# Side-chain chemistry at the interface with a molybdenum-pterin-binding protein

A single phenylalanine stands out in the site studied here, a surface of a bacterial molybdenum-pterin-binding protein that is rich in lysine and glutamate. The designed partner is an 85-residue minibinder.

Target sequence: MRYQIKYKVWLEKDGEIIMGLGREKLLKEIQKQGSISKAAKELGISYKKAWSFLKAMEKRLGTKLVETKRGGEKGGGAVLTEEAQKLIKEFEKLVKRFEGVKKRAESNG

Starting binder: DEIDPANYSEEELERMAEELAEHARQVFREEYGSSELPEEELEAIGRRAARKLLANPELTRRLKRDRRLFRRFIRRQIVALLLFQ

Predicted structure:
Amino acid sequence: MRYQIKYKVWLEKDGEIIMGLGREKLLKEIQKQGSISKAAKELGISYKKAWSFLKAMEKRLGTKLVETKRGGEKGGGAVLTEEAQKLIKEFEKLVKRFEGVKKRAESNG
Amino acid sequence: DEIDPANYSEEELERMAEELAEHARQVFREEYGSSELPEEELEAIGRRAARKLLANPELTRRLKRDRRLFRRFIRRQIVALLLFQ
Repeated sequence: MRYQIKYKVWLEKDGEIIMGLGREKLLKEIQKQGSISKAAKELGISYKKAWSFLKAMEKRLGTKLVETKRGGEKGGGAVLTEEAQKLIKEFEKLVKRFEGVKKRAESNG
Repeated sequence: DEIDPANYSEEELERMAEELAEHARQVFREEYGSSELPEEELEAIGRRAARKLLANPELTRRLKRDRRLFRRFIRRQIVALLLFQ
């Protein structure tokens, strides 16, 4: 009998979420667009909601993840901090490890 | 925003929800590799998406004719679910 392994990964600090697939997508879209407003629009969430997620992550982590720059014509520009880019990379490495475990287990079973 | 049940059958909702859940599975797989959502979450996405489409026939027609808009619609339902994690 064969089975398929499913998983979902997220990170918590002190019982509160700081990173997951959705939050990673938000950060990467901000990086791609250079704008929180444009990223929110692309992902179908309000600007206020996007800000709320970012502020919560920053508070829980104790560090900035997005810096805003004045000078953008359609709102302020935004860039990811080094901390945010590092968080994304570490999260992706972790997901890859889980995927590897899944693939090995499904091949051996 | 609430859909009046008298405007469509429960059978129609479930049929569309199953179809949309399969689309969500495909979109999620393409964007997150081999990660997979639990079946219960896919079903929730499918039902939410189906209710939106049954409430808006004009949107439904547009999405059927524009694959990029359809994929974007599905992606947005997925993102909403993921952000509540």

All structures and changes in binding come from computation, not experiment. Each variant carries several swaps in the binder and is compared with the baseline, the best design up to that point.

## Helix 4 and its outlying contacts

With glutamine in place of Glu39 and lysine in place of Leu83, the predicted effect is negative. In the baseline, Glu39 forms a salt bridge with target Lys6, while Leu83 rests against target Gly22, Arg23, Ile45 and Phe53. The variant cannot be placed reliably, but a positive charge plausibly suits this largely nonpolar patch poorly.

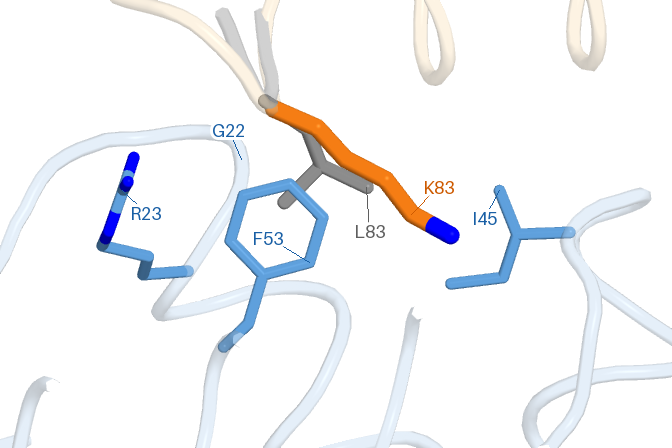
Lysine in place of Leu83, overlaid on the baseline pose near target Gly22, Arg23, Ile45 and Phe53, with the old side chain gray, the new one orange and target residues blue. Only one of the repeated predictions is pictured each time, with dashes for its possible hydrogen bonds; the description keeps to bonds found in a majority of the models.

Histidine in place of Arg72, with glutamine in place of Leu83, is predicted to impair binding. The resulting pose is uncertain. Histidine, shorter and mostly neutral, is unlikely to keep the salt bridge to target Glu42, and glutamine brings a polar amide toward target Phe53.

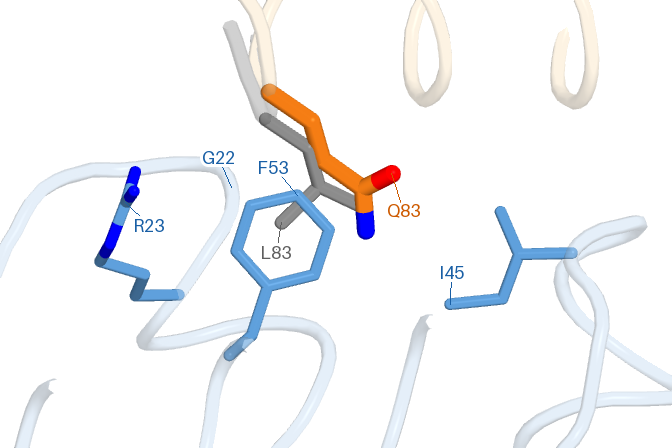
Glutamine in place of Leu83, overlaid on the baseline pose near target Gly22, Arg23, Ile45 and Phe53.

Aspartate in place of both Ser34 and Gln85 is predicted to destabilize the complex. The original residues hydrogen-bond to target Glu99 and Lys8, respectively. No dependable model emerges to show which swap is responsible.

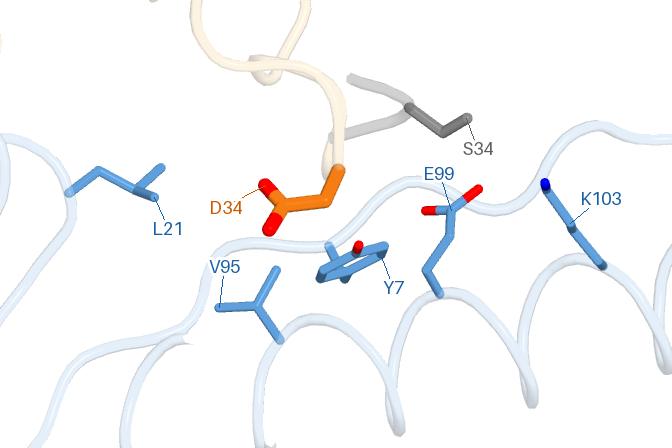
Aspartate in place of Ser34, overlaid on the baseline pose near target Tyr7, Val95 and Glu99.

Glutamine in place of Arg76 and glutamate in place of Phe84 are together predicted to improve binding. Glutamine keeps the hydrogen bond to the target's Glu42 backbone and the packing against its Leu43 and Gly44, but loses the bond to its Lys41 backbone. Glutamate gives up phenylalanine's contact with target Lys49. The gain may reflect a more negative binder facing a lysine-rich surface. This variant becomes the baseline.

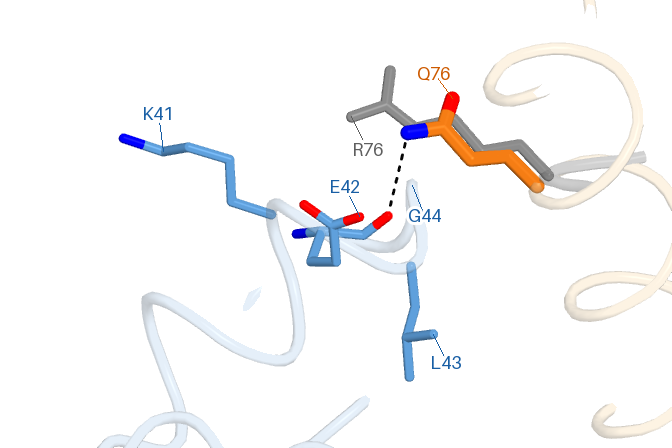
Glutamine in place of Arg76, beside target Lys41, Glu42, Leu43 and Gly44.

For valine in place of Gln76 and glutamine in place of Leu83, the predicted effect is strongly negative. The binder finds no well-defined position. Valine's side chain cannot hydrogen-bond to the target's Glu42 backbone, and leucine's nonpolar packing is probably lost too.

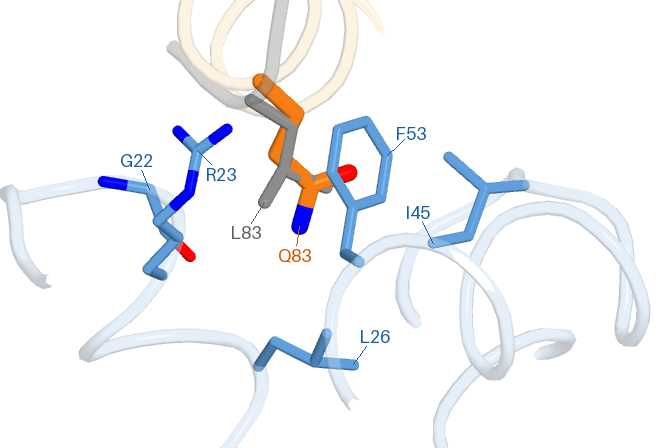
Glutamine in place of Leu83, overlaid on the baseline pose near target Gly22, Arg23, Ile45 and Phe53.

Leucine in place of both Gln76 and Val79 is predicted to impair binding. Both original residues lie against target Leu43. Although the new geometry is unreliable, added hydrophobic bulk may crowd that spot while removing glutamine's hydrogen bond.

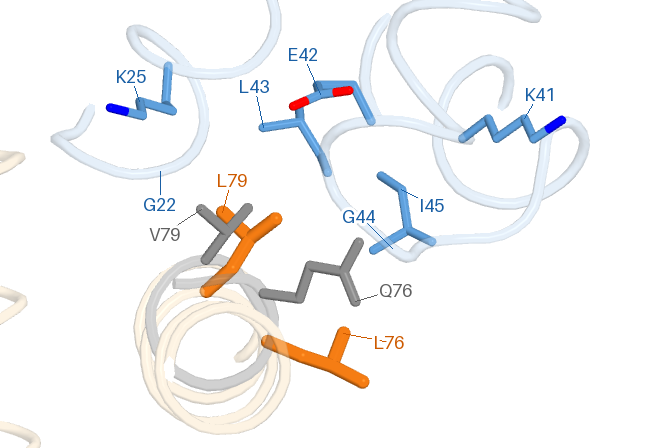
Leucine in place of Gln76 and Val79, near target Glu42, Leu43 and Gly44.

## The loop after helix 1 and the neighboring helices

Lysine in place of Leu37, with glutamine in place of Glu39, leaves predicted binding essentially unchanged. Position 37 only grazes the target with either side chain. The salt bridge to target Lys6 disappears, perhaps offset by new packing of binder Ser35 on target Tyr7 and binder Pro38 on target Lys8. The baseline stays, but this bridge appears dispensable, which points to Leu83 as the likelier source of the first variant's loss.

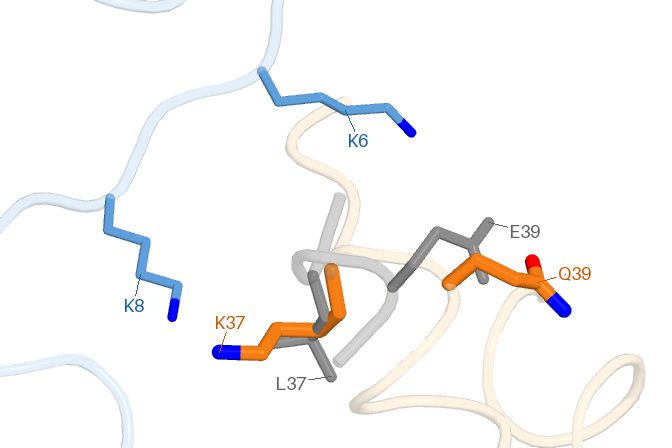
Lysine in place of Leu37 and glutamine in place of Glu39, near target Lys6 and Lys8.

Aspartate in place of Glu31, isoleucine in place of Leu82 and lysine in place of Glu84 are predicted to destabilize the complex greatly. In the baseline, Glu31 pairs with target Lys25, Leu82 covers target Leu21 and Gly22, and Glu84 has no stable partner. Without a trustworthy pose, shorter reach, altered branching and charge reversal all remain possible causes.

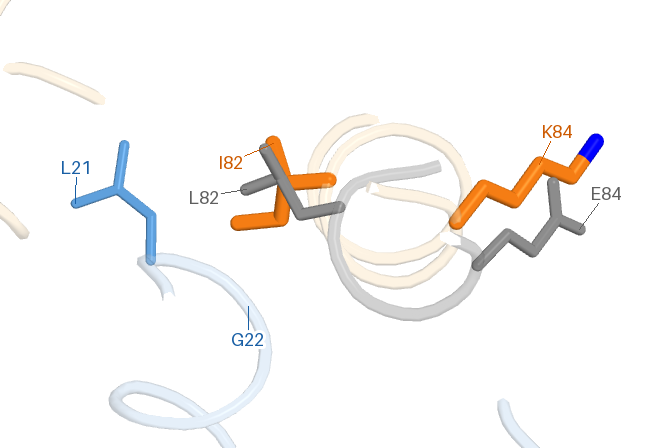
Isoleucine in place of Leu82 and lysine in place of Glu84, with target Leu21 and Gly22.

The pairing of arginine in place of Ser34 and serine in place of Gln76 has a negative predicted effect. Arginine lies against target Glu99 without the former hydrogen bond, and neighboring Ser35 loses its bond to target Tyr7. Ser76 retains contact with target Gly44 but seems too short for the target's Leu43 and Glu42 backbone. A new backbone hydrogen bond between binder Gln85 and target Arg23 apparently does not compensate.

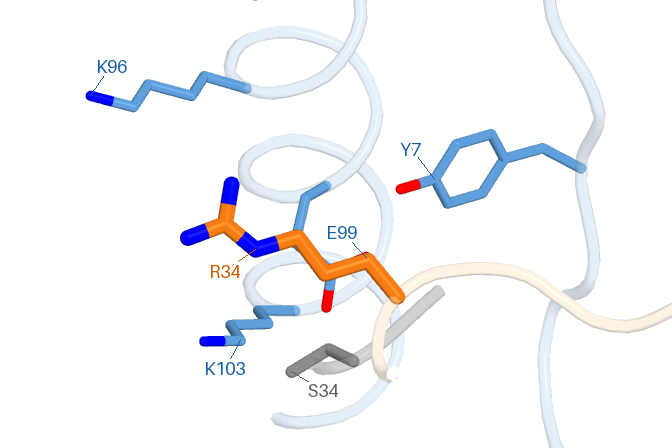
Arginine in place of Ser34, near target Tyr7, Lys96, Glu99 and Lys103.

Histidine in place of Gln76, arginine in place of Val79 and aspartate in place of Gln85 are predicted to impair binding severely. The variant's placement is unresolved. Since Gln85 now only skims the target, the likelier difficulty is a rigid ring and a large cation arriving beside target Leu43.

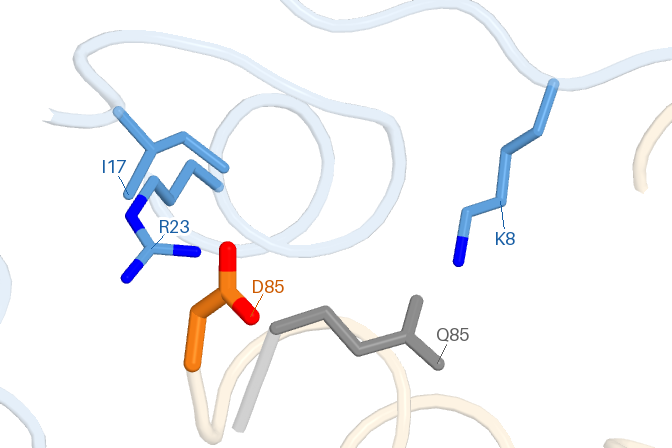
Aspartate in place of Gln85, overlaid on the baseline pose near target Lys8, Ile17 and Arg23.

Threonine in place of Pro38 and aspartate in place of Glu41 are predicted to stabilize the complex. The slight contact at position 38 shifts from target Lys6 to Lys8, and aspartate keeps the salt bridge to that Lys8 with less packing. Elsewhere, binder Ser35 loses its hydrogen bond, Tyr32 gains packing on target Lys25, and Arg75 no longer sits close to that like charge. The last two changes may explain the benefit, and both swaps carry forward.

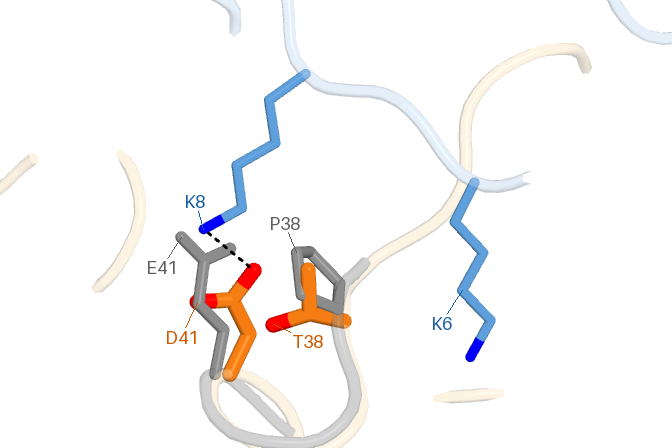
Aspartate in place of Glu41 and threonine in place of Pro38, beside target Lys6 and Lys8.

With aspartate in place of Ser34, proline in place of Thr38 and tyrosine in place of Leu81, the predicted effect is positive. The restored proline packs against target Lys6 and Lys8, where threonine made only glancing contact. Position 34 remains marginal, and position 81 has no lasting target contact. Binder Tyr32 gains a hydrogen bond to the target's Leu21 backbone, while Asp41 and Val79 add packing, suggesting a closer overall fit. All three swaps enter the baseline, so aspartate at 34 is tolerable in this setting.

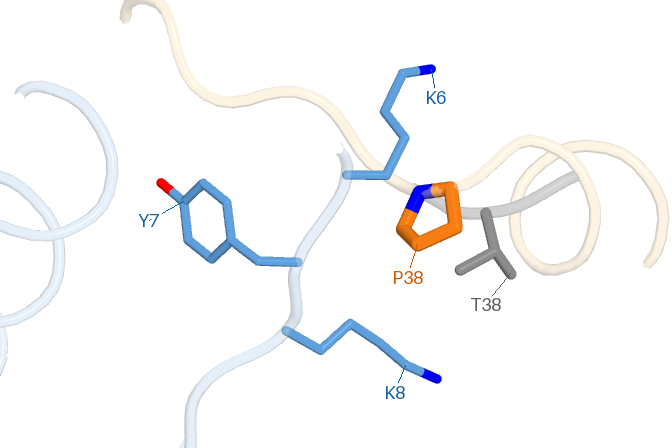
Proline in place of Thr38, beside target Lys6, Tyr7 and Lys8.

Arginine in place of Glu18, with leucine in place of Ser35, is predicted to improve binding. Position 18 makes no steady contact before or after. Leucine, however, packs against target Val95 and Glu99, which serine only brushed, and binder Arg25 is no longer near the like charge of target Lys6. Added nonpolar contact is a plausible explanation, though neither swap is tested alone. Both are retained.

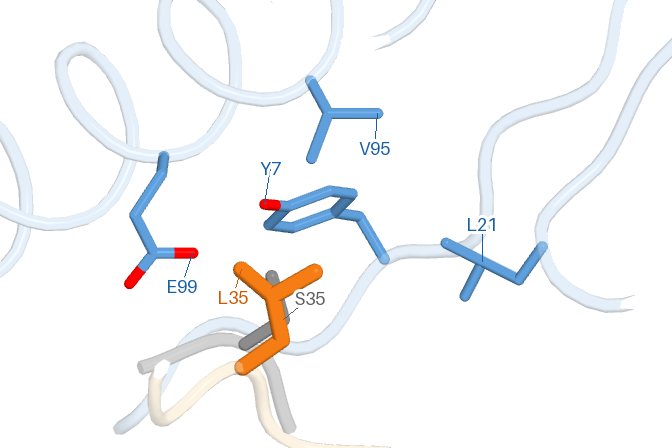
Leucine in place of Ser35, near target Tyr7, Leu21, Val95 and Glu99.

## Contacts of helices 1 and 4 and the adjoining loop

Lysine in place of Tyr32 and tryptophan in place of Leu83 are predicted to destabilize the complex sharply. No convincing arrangement is found. Lysine removes the ring that lies on target Leu21 and Lys25 and brings a like charge toward the latter, while tryptophan may be too large for the space beside target Phe53.

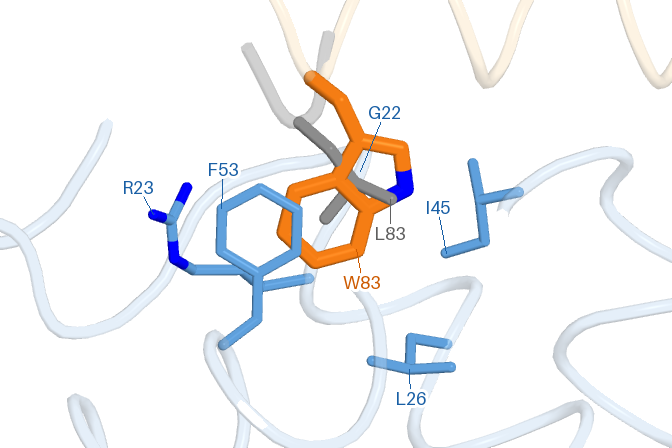
Tryptophan in place of Leu83, near target Gly22, Arg23, Ile45 and Phe53.

A large negative effect is predicted for aspartate in place of Glu39 with alanine in place of Leu83. The pose is doubtful, but Glu39 by now has only a faint contact with target Lys6. The likelier cause is that alanine's methyl group cannot fill leucine's space.

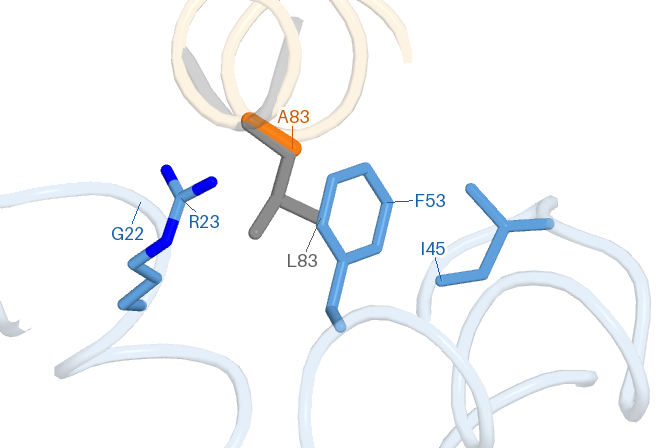
Alanine in place of Leu83, overlaid on the baseline pose near target Gly22, Arg23, Ile45 and Phe53.

Aspartate in place of Leu35, serine in place of Glu39 and methionine in place of Gln76 are predicted to impair binding greatly. The modelled complex is too uncertain to read directly. Aspartate would replace nonpolar packing with a like charge near target Glu99, and methionine lacks the amide that bonds to the target's Glu42 backbone.

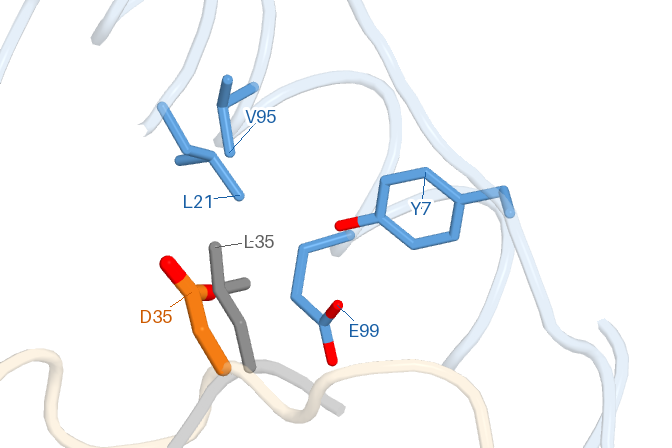
Aspartate in place of Leu35, near target Tyr7, Leu21, Val95 and Glu99.

For aspartate in place of Glu31 and tryptophan in place of Glu84, the predicted effect is strongly negative. Aspartate keeps the salt bridge to target Lys25 but loses the backbone hydrogen bond, and tryptophan, like glutamate, merely grazes target Lys49. Binder Leu83 gains contact with target Ile45, yet Tyr32 and Asp41 lose packing and Glu36 loses its salt bridge to target Lys6. The shorter acid may shift the binder enough to loosen these contacts.

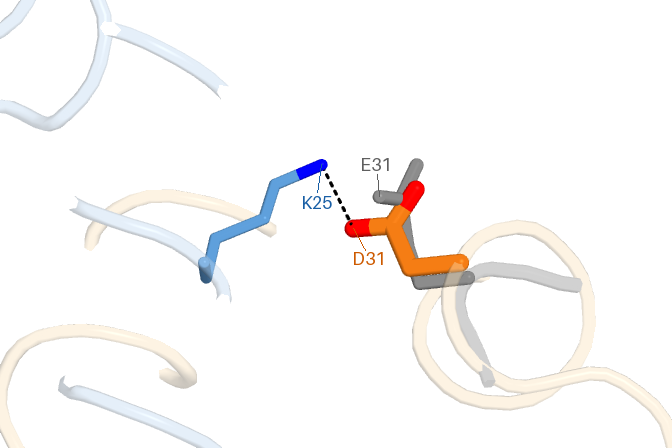
Aspartate in place of Glu31, beside target Lys25.

## The interface as a whole

The best design is the baseline that gained Arg18 and Leu35. It also carries Asp34, Asp41, Gln76, Tyr81 and Glu84, has a confidently modelled interface, and is predicted to bind far better than the start.

Final binder: DEIDPANYSEEELERMARELAEHARQVFREEYGDLELPEEDLEAIGRRAARKLLANPELTRRLKRDRRLFRRFIRQQIVAYLLEQ

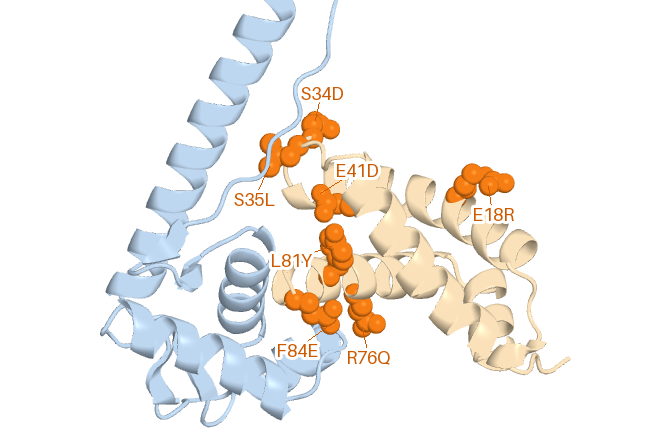
The final complex, with the target pale blue, the binder pale orange and side chains that differ from the start as orange spheres.

The predictions favor a nonpolar core: binder Leu83 against target Gly22, Arg23 and Phe53, Val79 against target Leu43, and Phe28, Tyr32 and Leu82 around target Leu21. Glutamine at binder position 76 combines packing with a hydrogen bond to the target backbone, and leucine at 35 extends nonpolar contact to target Val95.

Around this core, the favored design matches charges. Binder Glu31, Glu36 and Asp41 meet target Lys25, Lys6 and Lys8, respectively, while binder Arg72 and Arg75 engage target Glu42.

The predictions argue against polar, much smaller or much larger residues at binder position 83, against replacing Gln76 with a nonpolar, short or ring-bearing side chain, and against shortening Glu31. Because every swap is tested alongside others, these preferences remain inferences, best supported at positions 76 and 83, where the pattern recurs most often.